The nanobody covered a largely helical patch, edged by loops and a strand, on a Bet v I/major latex protein domain-containing protein from jujube (Ziziphus jujuba). All structures and binding changes below were computed, and none were measured at the bench.

Target: MEVYKYEDYVHIPNICPHKFFKAYCKNHGGITKRVGSRHVENLKGSGGVGTVRKIRWQNGGRLCHETHTITTIDEVKLTYCYTVSESHVLTGRVERASYETTFSPHAGGVRIKKVARYHHDGVETIEVLAKAHIQEIFEHYHSVGHHLRQNPDDY

Starting nanobody: QVQLQESGGGLEQPGGSLRLSCATSGVTGFILAIGWYRQAPGKQRELVATFFATKSIKYADFVEGRFTISRDNAKNTVYLQMNGLRPEDTAVYYCHAAVLDSRTFSFEEYWGQGTQVTVSS

Folding the sequences together gives this model.
């Protein structure tokens, strides 16, 4: 069993970090329509640490889903951590993944730092798969930012 | 069914050039990443270069600016231009694609059969 750590950043303009953090914690950004609506269902818990969430969305006409377990919510550091037990990234290649997401001010918007750890059994392409997956997540964050700018009274 | 077919390998002298081609067909989804790996005798297969759907590019450190990856969408082909070849570049070069398949929940990976590059010592 090997662990691959991948870290990257994205900048989302004209959204305050606290607002993006609240949207992420509440619905995991499940209100955007850019790639398809993300629907969030709490399978266990009510949104705090230990909550298990099923997240569903459409991509290219297919229903995608991930199952997340919240491990950290830090409202002072604006940090949200979770583990993933089901995901299109995990199928047959990665045994589990964990994510640390931190929101901070940058140039009038929010800088989102994503630290991912993939537990895999010697996947030779893990660097490419990790980067591709995180870039997909960042595209989703841009869609959430667009929604929040268009709906300033949300969150 | 996704197929990747490599061509353009061969024998070169140190400092020489080769251009590898990877023709893609049968893609029923969205290519998230496509690029090249290589495997020298007795070594593990390693990343050379990858072109991502976001148009960002990742090169392995050992490339040191000598190789360039590019894409011709009209021909559904990805190229690796290899300049300044060295004996240590001798390997089988494999095309690799990571595809978000429109029919499954996961990334699907596809490999070509490989093309041999030999740089004389």
């Amino acid at each position: 069993m090997e662990v691959y750590k991948y870290e990257d950043y994205v900048h989302i303009p004209n959204i305050c970090p606290h607002k993006f953090f609240k949207a992420y914690c509440k619905n995991h950004g499940g209100i955007t329509k850019r790639v398809g609506s993300r629907h969030v269902e709490n399978l266990k818990g009510s949104g705090g640490v230990g909550t298990v969430r099923k997240i569903r969305w459409q991509n290219g006409g297919r229903l995608c889903h991930e199952t997340h377990t919240i491990t950290t919510i830090d409202e002072v550091k604006l940090t949200y951590c979770y583990t993933v037990s089901e995901s299109h990234v995990l199928t047959g290649r990665v045994e589990r993944a964990s994510y640390e997401t931190t929101f901070s001010p940058h140039a009038g918007g929010v800088r989102i730092k994503k630290v991912a750890r993939y537990h895999h059994d010697g996947v030779e392409t893990i660097e490419v798969l990790a980067k591709a997956h995180i870039q997909e997540i960042f595209e989703h964050y841009h869609s959430v930012g667009h929604h929040l700018r268009q709906n300033p009274d949300d969150y | 069914q996704v197929q990747l077919q490599e061509s353009g390998g061969g024998l070169e002298q140190p400092g020489g050039s080769l251009r590898l081609s990877c023709a893609t067909s049968g893609v029923t989804g969205f290519i998230l990443a496509i690029g090249w790996y290589r495997q020298a005798p007795g070594k593990q297969r390693e990343l050379v270069a990858t072109f991502f759907a976001t148009k960002s590019i990742k090169y392995a450190d050992f490339v040191e600016g000598r190789f360039t990856i590019s894409r011709d969408n009209a021909k559904n082909t990805v190229y690796l231009q290899m300049n300044g070849l060295r004996p240590e570049d001798t390997a089988v070069y494999y095309c690799h694609a990571a595809v978000l398949d429109s029919r499954t929940f996961s990334f699907e990976e596809y490999w070509g059969q490989g093309t041999q590059v030999t740089v004389s010592s």

Numbering runs sequentially along each chain rather than by an antibody scheme. Mutations are always in the binder, and the starting nanobody served as the initial best design so far.

## Mutant 1: Phe52Tyr, His96Asn

Phe52 in CDR2 lay against target Val128, Lys131, Ala132 and Gln135, and His96 in CDR3 against Thr125. After Phe52Tyr and His96Asn, the binder showed a large predicted loss in affinity relative to the start. The model could not place it reliably, so neither mutation could be singled out.

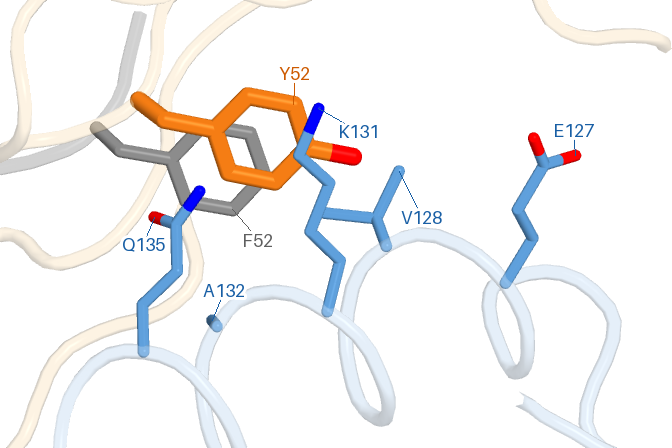
Phe52Tyr near Val128, Lys131, Ala132 and Gln135, with the old side chain gray, the new one orange and target residues blue. Here and below, any dashes link polar atoms that lie close in one sampled model; the description keeps to bonds found in a majority of the models.

## Mutant 2: Thr50Leu, Ser102Asn

Thr50 in CDR2 rested on target Val128, while Ser102 in CDR3 grazed Gly60 and Arg62. Incorporating Thr50Leu and Ser102Asn sharply reduced predicted affinity. No dependable complex emerged, although crowding by the larger leucine was one possible cause.

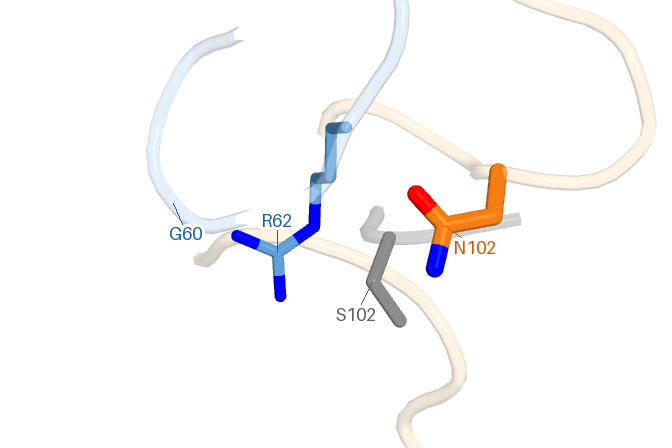
Ser102Asn near target Gly60 and Arg62.

## Mutant 3: Leu100Ser, Thr104Trp

In CDR3, Leu100 brushed target Asn59, His88 and Glu136, and Thr104 had no lasting partner. For this mutant, binding was expected to be on par with the best design so far. Trp104 reached target Arg38 and Trp57 and Ser100 skimmed Glu136, but binder Phe107 left Ala132 and His133. Gains and losses may have cancelled.

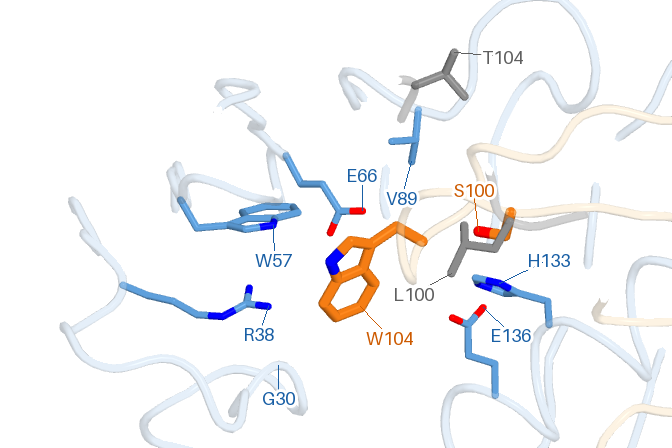
Thr104Trp and Leu100Ser with target Arg38, Trp57 and Glu136.

## Mutant 4: His96Asn, Ser106Asn

His96 sat against target Thr125, and Ser106 in CDR3 against His88. His96Asn with Ser106Asn, compared with the best design so far, was predicted to reduce affinity greatly. The binding mode was again uncertain. Sharing His96Asn with mutant 1 made that mutation suspect, though it was not isolated.

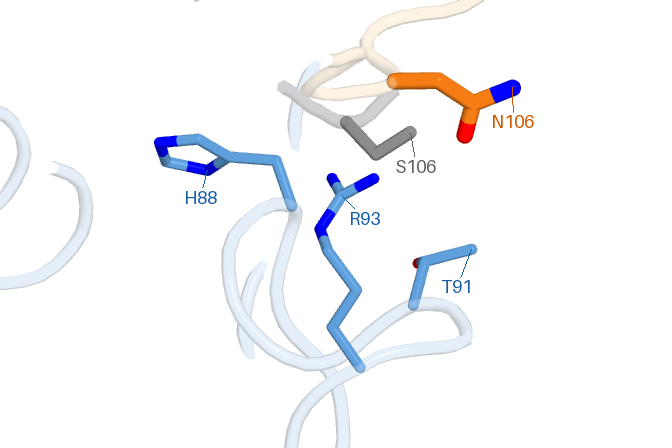
Ser106Asn near target His88, Thr91 and Arg93.

## Mutant 5: Ser102Tyr, Thr104Ala

Ser102 only skirted target Gly60 and Arg62, and Thr104 was essentially free. Following Ser102Tyr and Thr104Ala, the binder was modelled to bind about as strongly as before. Tyr102 grazed Asn59, Ala104 stayed unengaged, and binder Phe107 lost a backbone hydrogen bond to Arg93. Both mutated positions seemed peripheral.

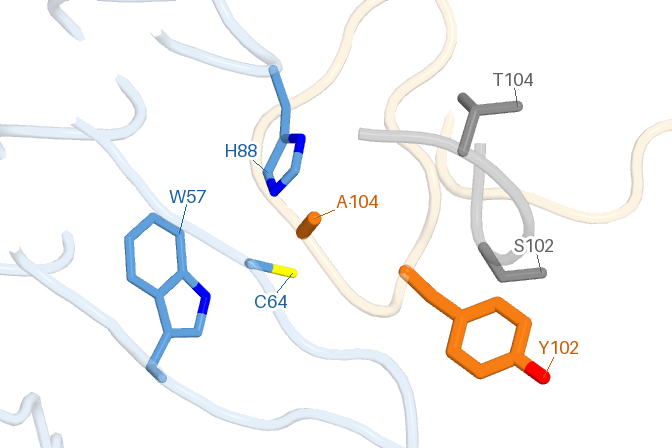
Ser102Tyr and Thr104Ala with target Trp57, Cys64 and His88.

## Mutant 6: Ser102Thr, Ser106Asn

Ser102 lay at the fringe by target Gly60 and Arg62, and Ser106 leaned on His88. Carrying Ser102Thr and Ser106Asn, the binder formed a predicted interaction that roughly matched the best design so far. Thr102 brushed Asn59, and Asn106 kept faint contact with His88. Tolerance of Asn106 here pointed further toward His96Asn as the problem in mutant 4.

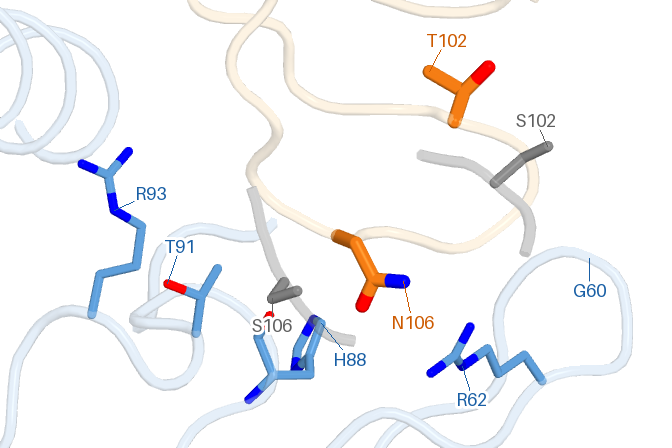
Ser106Asn and Ser102Thr with target Gly60, Arg62 and His88.

## Mutant 7: Glu109Asp

Glu109 in CDR3 formed a salt bridge with target Arg93, hydrogen-bonded to Thr125 and lay against Leu129. After Glu109Asp, predicted affinity fell steeply. No trustworthy placement was found. Aspartate keeps the charge but is one methylene shorter, so it probably could not reach the same partners.

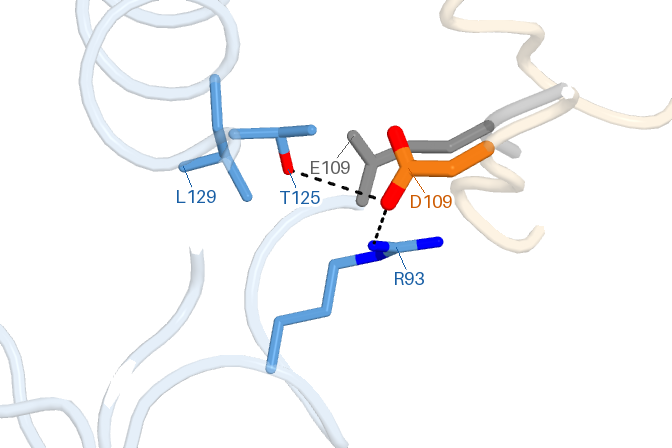
Glu109Asp near target Arg93, Thr125 and Leu129.

## Mutant 8: Phe30Arg

Phe30 in CDR1 made no consistent contact with the target. Incorporating Phe30Arg boosted predicted affinity, and this became the best design so far. Arg30 formed a salt bridge with target Glu136, and binder Leu32 and Leu100 settled against that glutamate. The charge pairing apparently outweighed the contacts lost by binder Phe105 (Leu63) and Phe107 (Val89, Arg93).

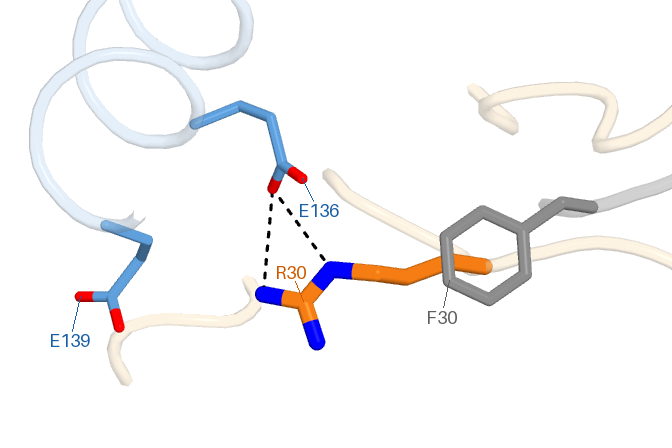
Phe30Arg near target Glu136 and Glu139.

## Mutant 9: Lys58Tyr

Lys58 in CDR2 formed a salt bridge with target Glu127. For Lys58Tyr, expected binding was level with the best design so far, which kept its lysine. Tyr58 just reached Glu127 and Lys131, and binder Phe52 slipped off Val128. The bridge evidently added little, perhaps because water competed for it.

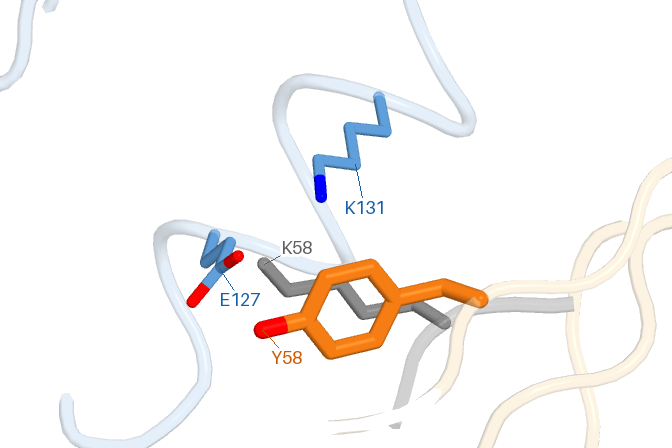
Lys58Tyr near target Glu127 and Lys131.

## Mutant 10: Ala98Thr

Ala98 in CDR3 lightly touched target Leu129. Ala98Thr was predicted to lower affinity relative to the best design so far. Thr98 grazed Val128. Despite new contacts with target Glu139, Cys64 and Thr91, binder Leu32 and Leu100 left Glu136 and Phe107 left Ala132. A polar, branched side chain may have fitted this hydrophobic spot poorly.

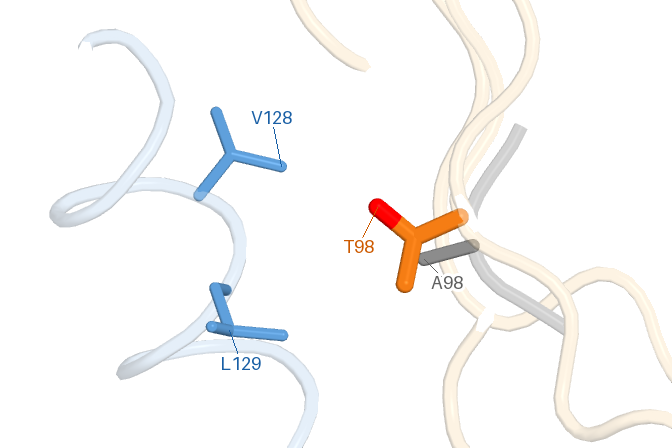
Ala98Thr near target Val128 and Leu129.

## Mutant 11: His96Ser, Arg103Gln

His96 pressed on target Thr125, while Arg103 in CDR3 brushed Gly60. Following His96Ser and Arg103Gln, the binder was predicted to bind far more weakly. Ser96 scarcely reached Thr125, Gln103 skimmed Arg62, and the binder shifted, trading contacts at Leu129, Ala132 and Glu136 for ones at Arg62 and His88. The histidine's bulk may have helped seat the binder, though it was never replaced alone.

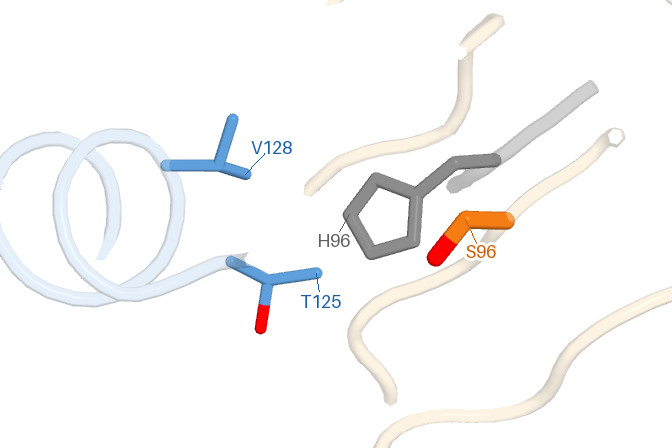
His96Ser near target Thr125 and Val128.

## Mutant 12: Leu32Arg, Asp101Ala

Leu32 in CDR1 rested on target Glu136, and Asp101 in CDR3 grazed Asn59. Carrying Leu32Arg and Asp101Ala, the binder about equalled the best design so far in computed affinity, and neither was kept. Arg32 bridged to Glu136 and Glu139, and Ala101 lay against Asn59. With binder Arg30 already serving this acidic patch, more positive charge may have been redundant.

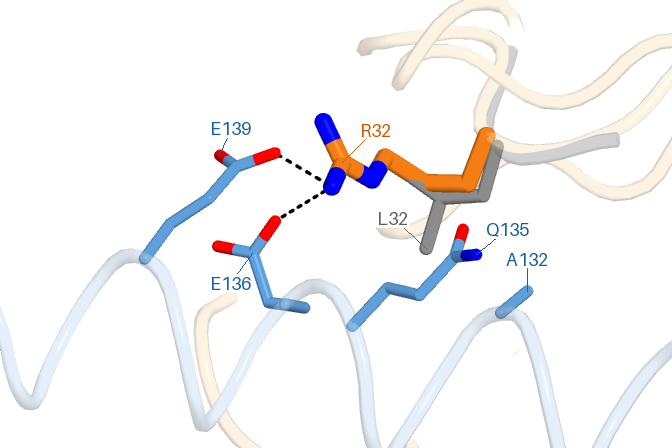
Leu32Arg near target Glu136 and Glu139.

## Mutant 13: Phe105Gly, Ser106Arg

In CDR3, Phe105 now only brushed target Val89, and Ser106 lay against His88. After Phe105Gly and Ser106Arg, the binder showed a predicted gain in affinity, and both were carried forward. Arg106 stretched across His88 and Thr91, while Gly105 skimmed Asn59, Arg62, Cys64, His88 and Val89. Binder Thr104 gained a backbone hydrogen bond with His88, and Phe107 regained Val89 but left Ala132. The pair may have let the loop settle closer, though their contributions were not separated.

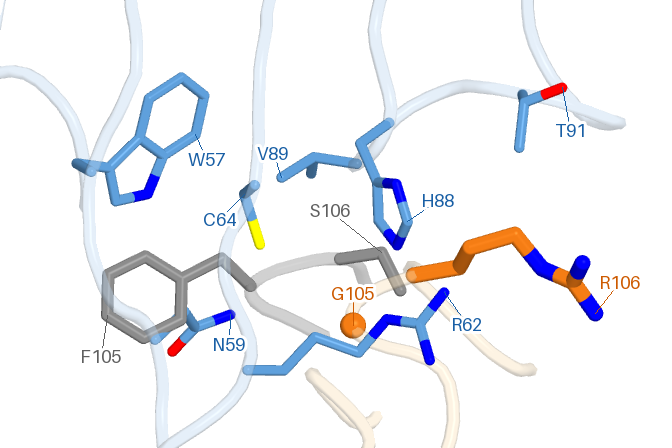
Phe105Gly and Ser106Arg with target Arg62, His88, Val89 and Thr91.

## Mutant 14: Ala98Leu

Ala98 still made only slight contact with target Leu129. Incorporating Ala98Leu raised predicted affinity, giving a new best design so far. Leu98 lightly touched Val128, Leu129 and Ala132, and binder Phe107 replaced Glu109 against Leu129. Unlike threonine, the longer, nonpolar leucine probably filled space beside this hydrophobic helix face.

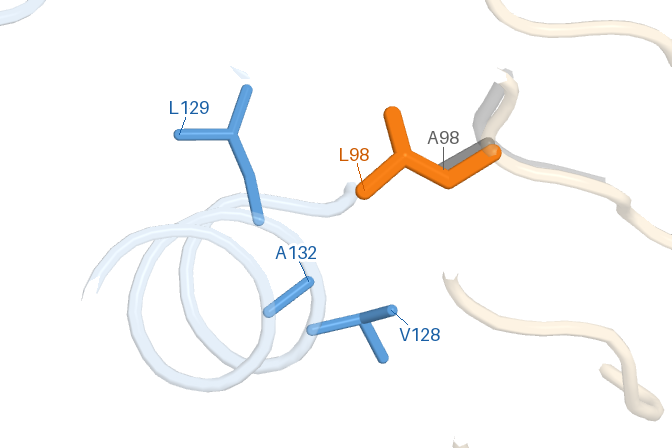
Ala98Leu near target Val128, Leu129 and Ala132.

## Mutant 15: Thr50Leu, Leu100Arg

Thr50 sat on target Val128, and Leu100 now on Asn59. For this mutant, binding was expected to be weaker than that of the best design so far. Arg100 contacted Val89 and took over the Glu136 salt bridge, while binder Arg30 switched to Glu139. Leu50 stayed on Val128, which gained binder Leu98 but lost Leu47. Either competing arginines or crowding by Leu50, also present in mutant 2, could have been responsible.

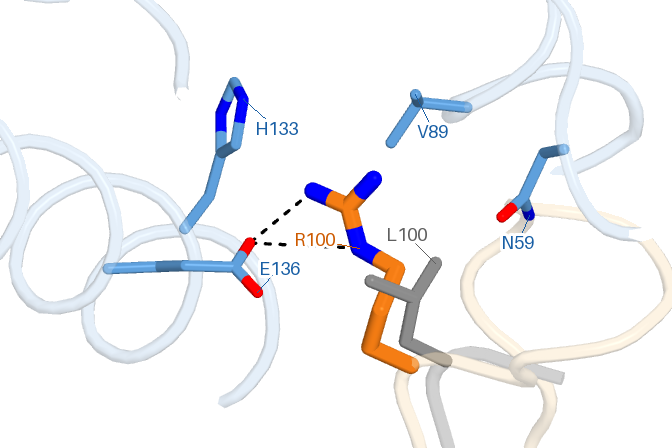
Leu100Arg near target Asn59, Val89 and Glu136.

## Mutant 16: Ala33Gln, Glu109Asp

Ala33 in CDR1 grazed target Val128, and Glu109 held Arg93 and Thr125. Ala33Gln with Glu109Asp was predicted to cut affinity severely relative to the best design so far. The binder docked differently, with Gln33 hydrogen-bonded to the His88 backbone and Asp109 bridged to Arg62. This fitted the need for glutamate's reach inferred from mutant 7, though Gln33 may have contributed.

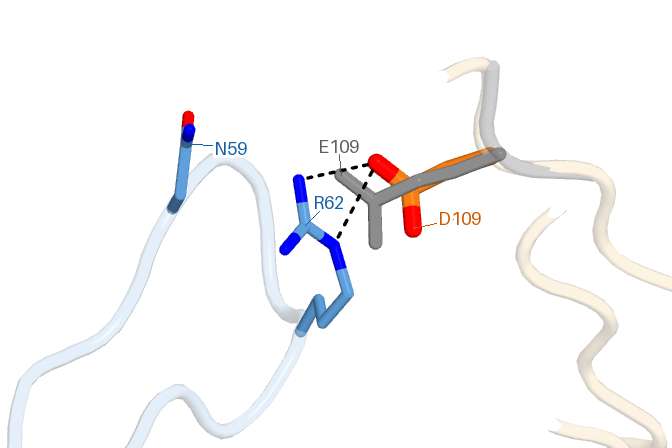
Glu109Asp with target Asn59 and Arg62.

## Mutant 17: Arg30Trp

Arg30 formed a salt bridge with target Glu136. Following Arg30Trp, the binder was modelled to bind more weakly. Trp30 lay against Asn59, Gly60 and Arg62, and binder Leu32 left Ala132 and Glu136. Binder Leu100 and Phe107 gained contact with His88, while Thr104 lost its hydrogen bond there. As with the original phenylalanine, an aromatic ring apparently could not match the charge pairing.

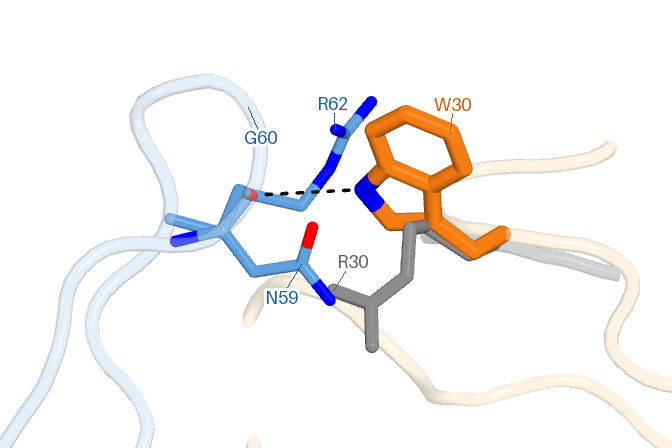
Arg30Trp with target Asn59, Gly60 and Arg62.

## The final design

Mutant 14 was the best overall, combining Phe30Arg, Ala98Leu, Phe105Gly and Ser106Arg. Its interface was modelled with confidence, and its predicted binding was far stronger than at the start.

Final nanobody: QVQLQESGGGLEQPGGSLRLSCATSGVTGRILAIGWYRQAPGKQRELVATFFATKSIKYADFVEGRFTISRDNAKNTVYLQMNGLRPEDTAVYYCHALVLDSRTGRFEEYWGQGTQVTVSS

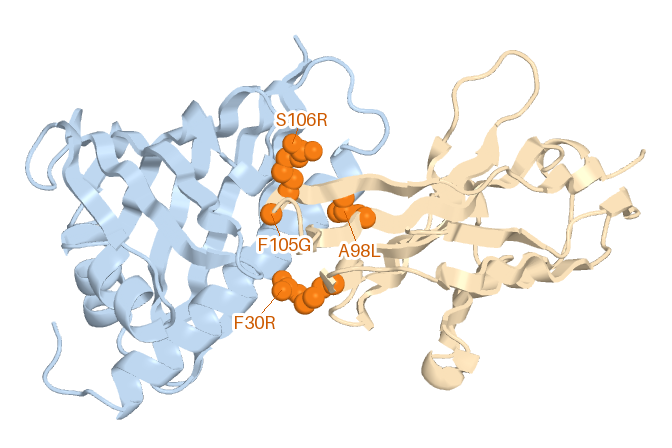
The final complex, with the target pale blue, the binder pale orange and side chains that differ from the start as orange spheres.

## What the target wants

The predictions favored nonpolar cover for target Val128, Leu129 and Ala132, supplied by binder Leu32, Leu47, Phe52, Leu98 and Phe107. They also favored well-placed charges: Arg30 for target Glu136, and the full-length Glu109 for Arg93 and Thr125. Gly105 and Arg106 were favored as a pair beside target His88 and Thr91.

Binder Tyr37, Arg45 and Trp111 held target Glu124 and Thr125, and Thr54 and Ser56 hydrogen-bonded to Gln135, but none of these was varied. Binder positions 58, 102 and 104 appeared tolerant.

The predictions argued against aspartate at binder position 109, threonine at 98 and aromatics at 30, and showed no gain from further arginines near target Glu136. Shrinking binder His96 or enlarging Thr50 also looked unfavorable, although both were only tested alongside other mutations.